# Reading a Nanobody Interface on a LytTR-Type Domain

The surface covered here is a mixed one. Neighboring strands offer polar and aromatic side chains, and the loops beside them carry several acidic residues. A binder must therefore satisfy charge and hydrogen bonds while also finding something to pack against.

The target is an HTH LytTR-type domain-containing protein from Flavobacteriaceae; domains of this family typically bind DNA in bacterial gene regulators. The binder is a nanobody, a single antibody domain that makes contact mainly through three loops, CDR1 to CDR3. Residues are numbered sequentially along each chain.

Target sequence: MRSKYGLIEVPISTKEQPKKMKSITIVGNNKSESLTIFESDFIFARAQQNYVDVYFNTETGMQQETFRSTLSNIMKQLPKAWQVHRSYLVNLDYLQTVEGNARKRFIRISLTDETIPISQVYYKALTKRLSNSSQELQN

Starting binder sequence: QVQLQESGGGLVQPGGSLRLSCAASGDISGLNIMGWYRQSPGKQRELVATISSSGSTYHVYSVKGRFTISRENAKNAWYLQMNSLKPEDTGVYYCHAKKRFSLPSWGQGTQVTVSS

Predicted starting complex, target first:
Amino acid sequence: MRSKYGLIEVPISTKEQPKKMKSITIVGNNKSESLTIFESDFIFARAQQNYVDVYFNTETGMQQETFRSTLSNIMKQLPKAWQVHRSYLVNLDYLQTVEGNARKRFIRISLTDETIPISQVYYKALTKRLSNSSQELQN
Amino acid sequence: QVQLQESGGGLVQPGGSLRLSCAASGDISGLNIMGWYRQSPGKQRELVATISSSGSTYHVYSVKGRFTISRENAKNAWYLQMNSLKPEDTGVYYCHAKKRFSLPSWGQGTQVTVSS
């Protein structure tokens, strides 16, 4: 989700690093294989057999790293991850739309036209989560 | 150490097609993700498409349906078929490859110009 506010000048910090960005380190089954990113740069993840592809934003665009791991193990390490399908995690900050009908729903996210399926099991929880996010943003 | 060589760029009219090729040599064992990025003047380099060692593909929205990435395992090469080209596709196209948990390797780039 991309927010746009009125013409409010962002405070300039001449001495400080951006304080709102928190780094996380994601590891797979082999702890020597790790990826360090900002929490906000996580976009989505996809499980494929014994691997999890993690997609994340960089200055040059979206990139991918592939972990030997489970979706559950990866999800525990990603504060922004929300499970929408048995094989997919999404950072809802990148959500553009939820589309489809009662039989087949999917998500479009920013930075790509990737469509991510939503399982029926996860749909109710997703809509509740989105309603809570709208309330938090209004407060 | 992986070395990448692009070919196939050039000048084409809007609506035309080009096919880019990337050949990999050197220490190519274990390549996991192969792909294409592009950089337009005054902009950051951006992802266009990737193909994994398992054959899974990914295309960014702006090129989906027009561009197709493919791989030829026997030649350690991958290709970007670019159809229905638009002036906004103009830029330097770089092939890209990485192994799991390694820094990526880049080609030197090939110019694609879409102009009437």
């Amino acid at each position: 989700m991309r927010s746009k506010y009125g013409l409010i000048e962002v405070p300039i910090s001449t001495k400080e690093q951006p304080k709102k960005m928190k780094s996380i380190t994601i590891v797979g089954n082999n702890k020597s294989e790790s990826l360090t990113i900002f929490e906000s740069d996580f976009i989505f993840a996809r499980a494929q057999q014994n691997y999890v592809d993690v997609y994340f934003n960089t200055e040059t665009g979206m990139q991918q790293e592939t972990f030997r791991s489970t979706l559950s193990n990866i999800m525990k390490q990603l504060p922004k991850a929300w499970q929408v399908h048995r094989s997919y995690l999404v950072n809802l900050d990148y959500l553009q739309t939820v589309e489809g009908n009662a039989r087949k729903r999917f998500i479009r996210i920013s930075l790509t036209d990737e469509t991510i399926p939503i399982s029926q099991v996860y749909y109710k929880a997703l809509t509740k989560r989105l309603s809570n996010s709208s309330q938090e943003l209004q407060n | 150490q992986v070395q990448l060589q692009e070919s196939g760029g050039g000048l084409v009219q809007p609506g035309g097609s080009l096919r880019l090729s990337c050949a990999a040599s050197g220490d190519i064992s274990g390549l996991n993700i192969m792909g294409w990025y592009r950089q337009s003047p005054g902009k950051q380099r951006e992802l266009v498409a990737t193909i994994s060692s398992s054959g899974s593909t990914y295309h960014v929205y702006s090129v989906k349906g027009r561009f197709t990435i493919s791989r030829e395992n026997a030649k350690n090469a991958w290709y970007l078929q670019m159809n229905s080209l638009k002036p906004e596709d103009t830029g330097v196209y770089y092939c890209h490859a990485k192994k799991r948990f390694s820094l990526p390797s880049w080609g030197q780039g090939t110019q694609v110009t879409v102009s009437s």

Structures and outcomes alike were computed, not measured in any experiment. Each variant was compared with the best design so far and replaced it only if it ranked better.

In the starting model, binder CDR3 did much of the charged work. K98 formed a salt bridge with target E65, and R100 formed one with target E33. Between them in space, F101 packed across target E33, S34, E65, T66 and F67. In CDR1, N32 hydrogen-bonded to target T66. In CDR2, S56 hydrogen-bonded to target Q48, and Y58 reached target M62, T112 and E114.

## F101->W

Consider F101->W, which was predicted to worsen binding by a wide margin. F101, in binder CDR3, packed on target E33, S34, E65, T66 and F67, and its backbone hydrogen-bonded to E65. The model could not place W101 reliably. Tryptophan is also aromatic but larger, so its bulk may have been the difficulty. F101 stayed.

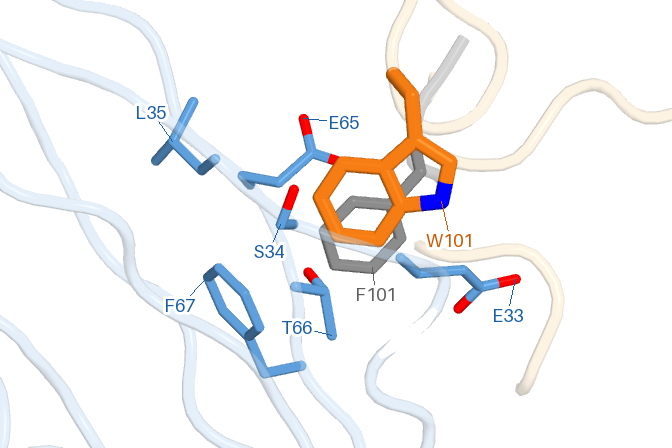
Close-up of F101->W with target residues E33, S34, L35, E65, T66 and F67; the old side chain is gray, the new one orange and the target blue. These views use one predicted model apiece and draw its polar contacts as dashes; a bond that most other predictions lack is treated as absent in the text.

## S56->Q

Checked S56->Q in silico; it looked like a large binder upgrade. In CDR2, S56 had hydrogen-bonded to target Q48. The longer Q56 packed on target R46 instead. Nearby, binder L47 gained a backbone-to-backbone hydrogen bond with target T60, and binder Y58 gained packing and a hydrogen bond at target Y55. Y58 lost its bond to T112, and binder Y61 lost packing on D113. The extra reach of glutamine probably helped, though the shifts around it may have mattered as much. Q56 was carried forward.

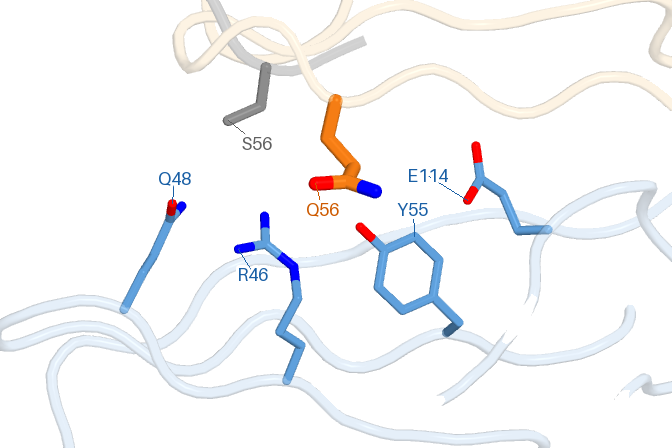
Close-up of S56->Q with target residues R46, Q48, Y55 and E114.

## F101->V

If the binder was given F101->V, it was expected to bind the target much worse. The phenylalanine's packing across target E33, S34, E65, T66 and F67 was at stake, and no dependable position emerged for V101. Valine is hydrophobic but smaller and has no ring, so it likely covers less of this surface. The best design so far kept F101.

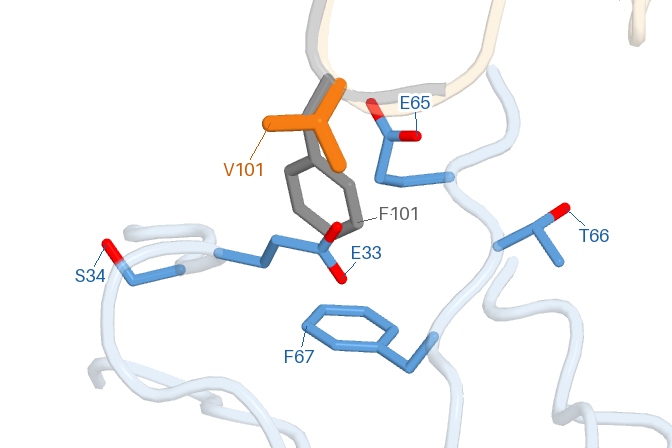
Close-up of F101->V, laid onto the earlier design's pose, with target residues E33, S34, E65, T66 and F67.

## N32->R + Y58->D

N32->R + Y58->D weakened predicted binding to the target. In CDR1, R32 kept the hydrogen bond to target T66 and added a salt bridge with target D53. In CDR2, D58 gained a salt bridge with target R46 but gave up Y58's packing on F44, Y55 and M62. It also sat near target E114, another negative charge, and that repulsion may have contributed. The two mutations were not separated, so neither can be blamed alone. Neither was kept.

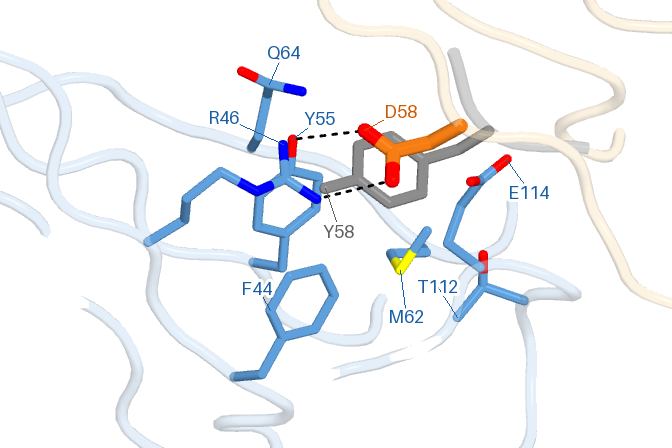
Close-up of Y58->D with target residues F44, R46, Y55, M62, Q64, T112 and E114.

## R100->I

Quick pass on R100->I: it seemed to hurt predicted binding badly. From CDR3, R100 made a salt bridge with target E33, packed on Y51 and T66, and used its side chain to hydrogen-bond the backbone of T66. I100 had no trustworthy placement. Isoleucine has neither charge nor a hydrogen-bonding side chain, so it could not replace those polar contacts. R100 was retained.

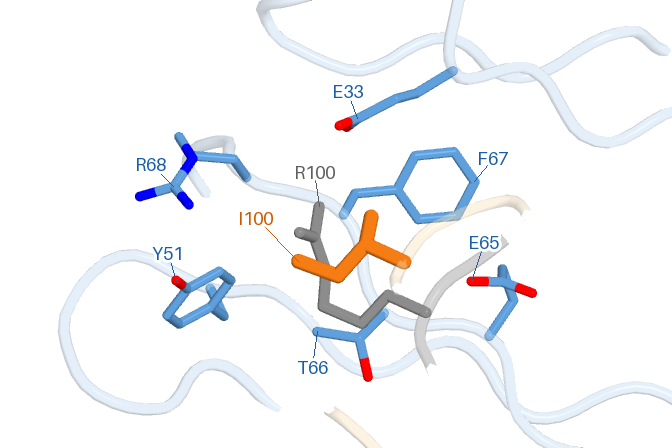
Close-up of R100->I with target residues E33, Y51, E65, T66, F67 and R68.

## N32->Q

Consider N32->Q, which was predicted to worsen binding. N32 hydrogen-bonded to target T66; Q32 still packed on T66 but no longer formed that bond. Both side chains are polar amides, so the difference probably lies in glutamine's extra length. N32 remained in the best design so far.

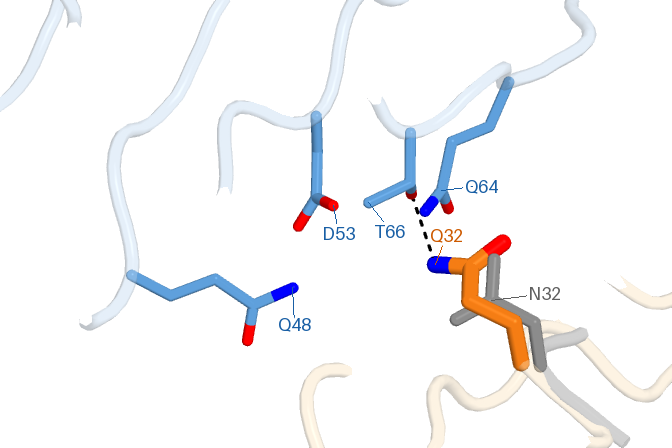
Close-up of N32->Q with target residues Q48, D53, Q64 and T66.

## F101->S

Checked F101->S in silico; it looked like a severe binder downgrade. F101's broad packing on target E33, S34, E65, T66 and F67 was set against a small, polar side chain whose position the model left unsettled. Serine offers little hydrophobic surface, a likely reason for the loss. The phenylalanine stayed in place.

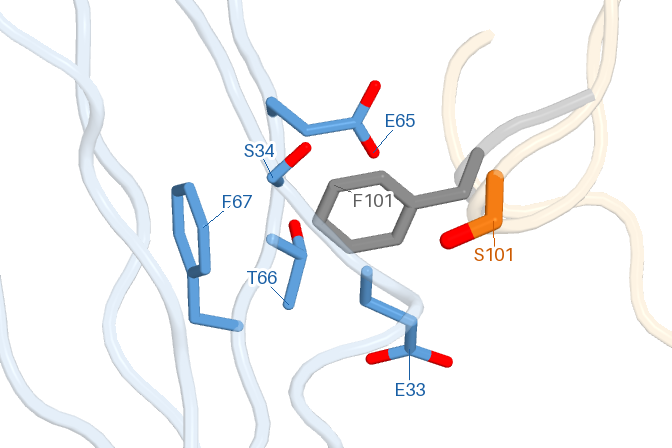
Close-up of F101->S, laid onto the earlier design's pose, with target residues E33, S34, E65, T66 and F67.

## Y58->A + F101->W

If the binder was given Y58->A + F101->W, it was expected to bind the target much worse. In CDR2, A58 kept only light contact with target M62, T112, D113 and E114, losing the tyrosine's packing on F44 and Y55 and its hydrogen bond to Y55. In CDR3, W101 was placed this time: it packed on E33, S34, L35, E65 and F67, kept the backbone bond to E65, and added a side-chain bond to the backbone of T66. Alanine's small size may have cost contact, but the pair does not show how much each mutation contributed. Both were dropped.

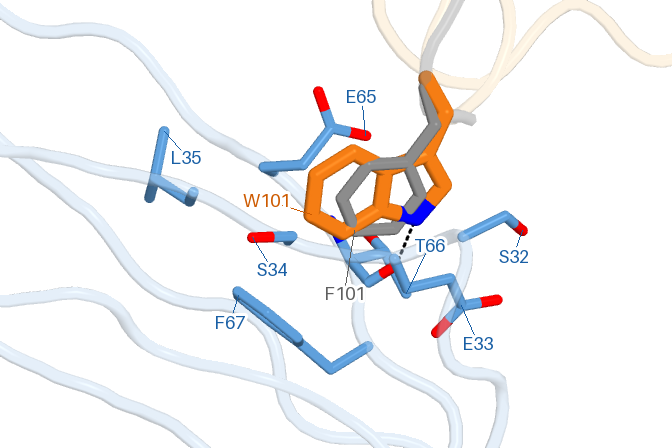
Close-up of F101->W with target residues S32, E33, S34, L35, E65, T66 and F67.

## K98->R + F101->L

K98->R + F101->L sharply weakened predicted binding to the target. K98 had paired with target E65, while F101 packed alongside on E33, S34, E65, T66 and F67. Neither replacement settled into a reliable position. Arginine preserves the positive charge, whereas leucine removes the aromatic ring; the latter may have hurt, but the pair leaves the blame undivided. K98 and F101 were both kept.

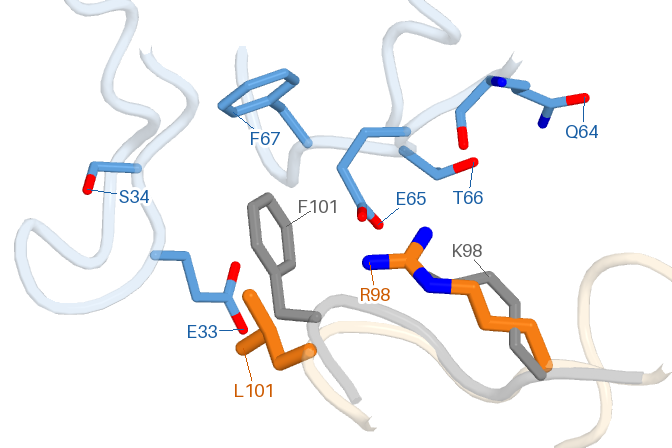
Close-up of F101->L and K98->R, laid onto the earlier design's pose, with target residues E33, S34, Q64, E65, T66 and F67.

## Y58->N

Quick pass on Y58->N: it seemed to help predicted binding. The tyrosine had packed on target F44, Y55, M62 and E114 and hydrogen-bonded to Y55. N58 kept packing on M62 and hydrogen-bonded to T112 and E114. Binder Y61, a framework residue, gained contact with target Q96, including a hydrogen bond, and a side-chain bond to the backbone of I109. A compact, neutral, polar residue appears to suit this polar loop. N58 joined Q56 in the best design so far.

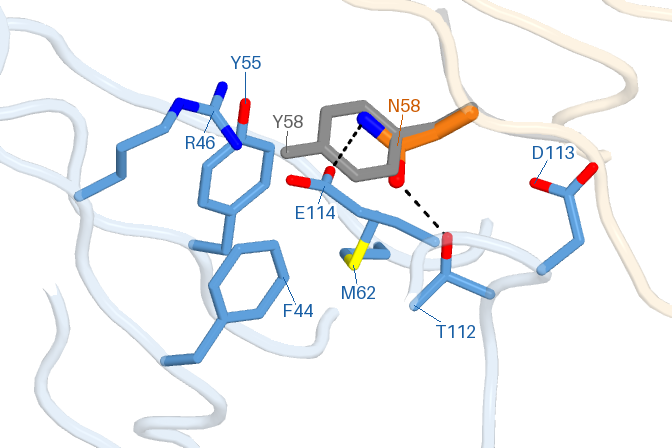
Close-up of Y58->N with target residues F44, R46, Y55, M62, T112, D113 and E114.

## F101->V, beside N58

Consider F101->V once more, now with N58 present, which was again predicted to worsen binding greatly. F101 still made the same contacts with target E33, S34, E65, T66 and F67, and V101 again lacked a dependable placement. The change in CDR2 did not make the smaller, non-aromatic side chain acceptable. F101 held its place.

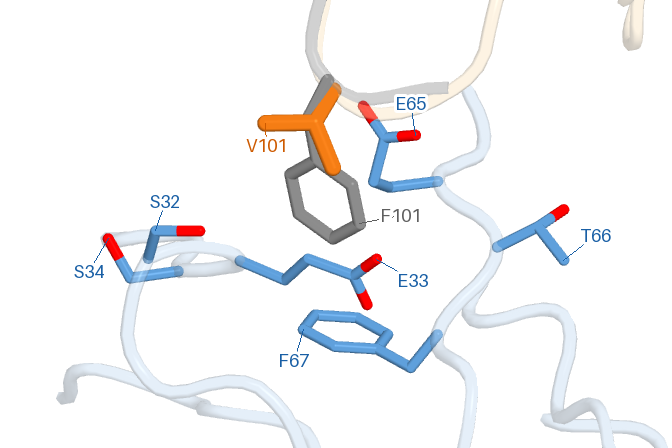
Close-up of F101->V, laid onto the earlier design's pose, with target residues S32, E33, S34, E65, T66 and F67.

## N58->F

Checked N58->F in silico; it looked like a major binder downgrade. F58 packed on target F44, Y55, M62 and T112, more partners than N58 had. Yet the hydrogen bonds to T112 and E114 disappeared, as did Y61's contacts with Q96 and the backbone of I109. Phenylalanine's side chain cannot hydrogen-bond in the usual way, so added packing probably did not repay the polar losses. N58 was kept.

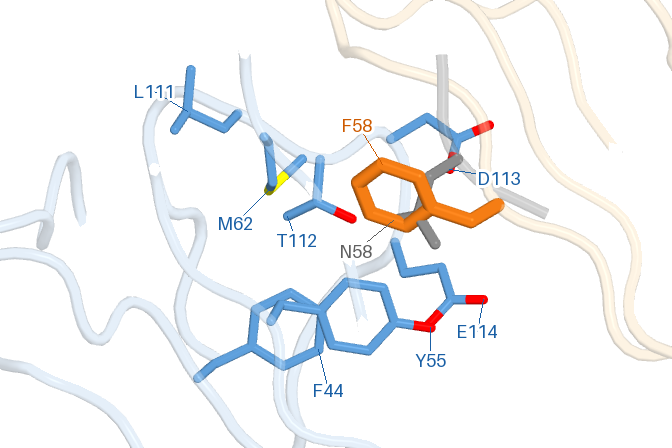
Close-up of N58->F with target residues F44, Y55, M62, L111, T112, D113 and E114.

## R100->Y + F101->K

If the binder was given R100->Y + F101->K, it was expected to bind the target much worse. This put R100's salt bridge with target E33 and F101's packing at risk together, and neither new side chain had a confident position. Tyrosine lacks arginine's positive charge and lysine lacks an aromatic ring, so both losses may have counted. Their shares cannot be separated. The original pair stayed.

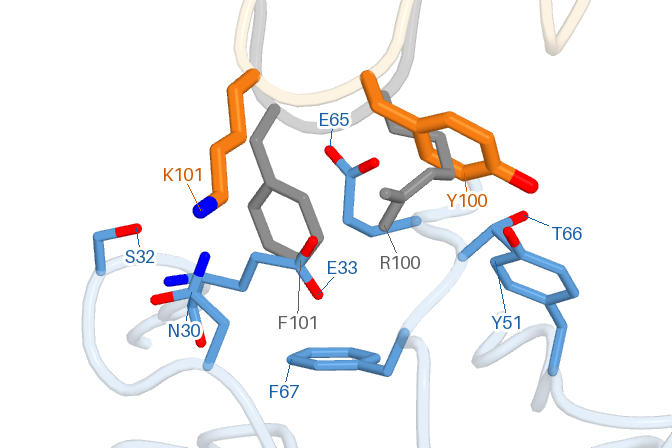
Close-up of R100->Y and F101->K, laid onto the earlier design's pose, with target residues N30, S32, E33, Y51, E65, T66 and F67.

## F101->N

F101->N strongly weakened predicted binding to the target. The asparagine could not be placed with confidence where F101 had packed on target E33, S34, E65, T66 and F67. Its polar side chain probably cannot replace that aromatic packing. F101 was retained.

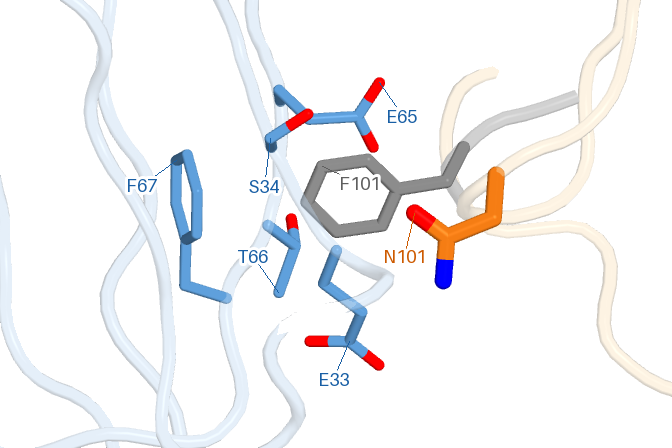
Close-up of F101->N, laid onto the earlier design's pose, with target residues E33, S34, E65, T66 and F67.

## T57->S + R100->K

Quick pass on T57->S + R100->K: the pair seemed to hurt predicted binding badly. T57, in CDR2, had only grazed target D113 and E114, while R100 held E33, Y51 and T66. Neither replacement was confidently positioned. Lysine keeps the positive charge, so loss of charge cannot explain this result, and the contacts do not settle which mutation mattered. Both original residues remained.

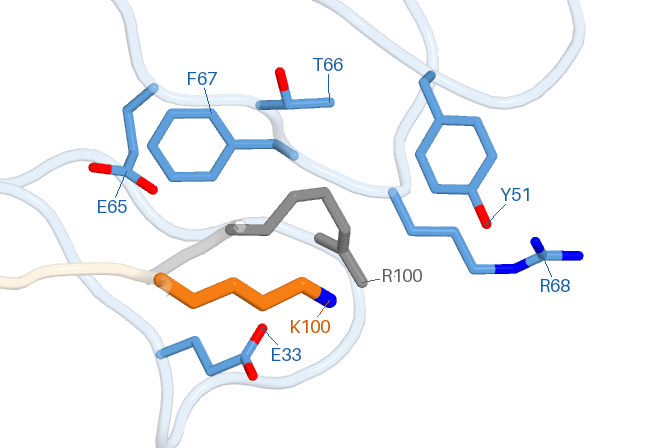
Close-up of R100->K with target residues E33, Y51, E65, T66, F67 and R68.

## S52->L + Q56->F

Consider S52->L + Q56->F, which was predicted to improve binding. In CDR2, S52 had no steady target contact; L52 packed on target D53 and Q64. F56 packed on R46, as Q56 had. Binder T50 gained a hydrogen bond to Q64, and N58 gained packing on T112, while Y61 lost its packing on Q96 but kept the hydrogen bond. The larger hydrophobic side chains may have added useful contact surface, but the gain belongs to the pair. Both were carried forward.

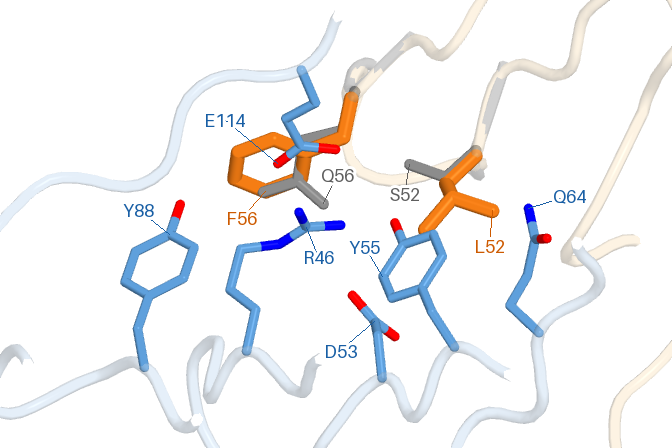
Close-up of Q56->F and S52->L with target residues R46, D53, Y55, Q64, Y88 and E114.

## The final design

The overall best design carried S52->L, S56->F (reached by way of glutamine) and Y58->N. It was predicted to be far better than the start, with a confidently modelled interface.

Final binder sequence: QVQLQESGGGLVQPGGSLRLSCAASGDISGLNIMGWYRQSPGKQRELVATILSSGFTNHVYSVKGRFTISRENAKNAWYLQMNSLKPEDTGVYYCHAKKRFSLPSWGQGTQVTVSS

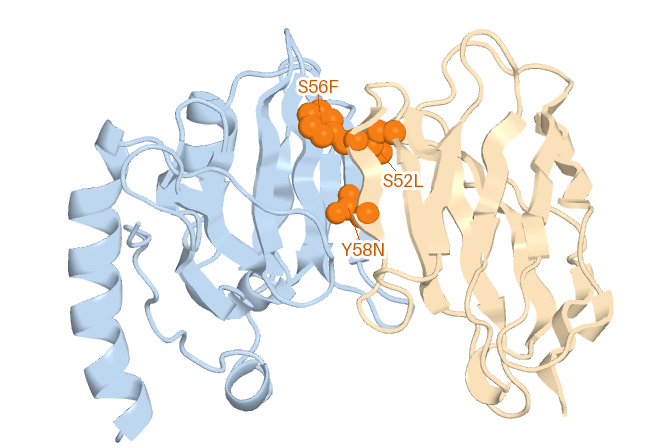
The whole final complex, with the target pale blue, the binder pale orange and the side chains that differ from the start shown as orange spheres.

## What this target wants from a binder

The predictions most clearly favor phenylalanine at binder position 101, against target E33, S34, E65, T66 and F67. Tryptophan, valine, serine and asparagine each ranked far worse alone; leucine and lysine did so only within pairs. Neither hydrophobicity nor an aromatic ring is enough by itself, so size and shape probably matter too.

Position 100 favors arginine, which joins a salt bridge to E33 with a bond to the backbone of T66. Isoleucine failed alone in the predictions. Tyrosine and lysine were tested only in pairs, so the lysine result is merely a caution that charge may not suffice. K98 pairs sensibly with acidic E65, but arginine there was never tested alone.

At position 32, asparagine is favored for its hydrogen bond to T66; the longer glutamine ranked worse. Arginine there remains unresolved.

In CDR2, position 58 favors a compact, neutral side chain that can hydrogen-bond to T112 and E114. Asparagine ranked above tyrosine, and phenylalanine fell far behind asparagine. Aspartate and alanine appeared only in pairs, though a negative charge near E114 is a reasonable thing to avoid. Position 56 favors reach toward R46: glutamine ranked far above serine. Phenylalanine there and leucine at 52 are supported together, not individually.

The broader lesson is to match each patch of the target: aromatic packing beside the E65 to F67 strand, positive charge facing E33 and E65, and small polar groups near T112 and E114. More packing is not automatically better when it costs hydrogen bonds.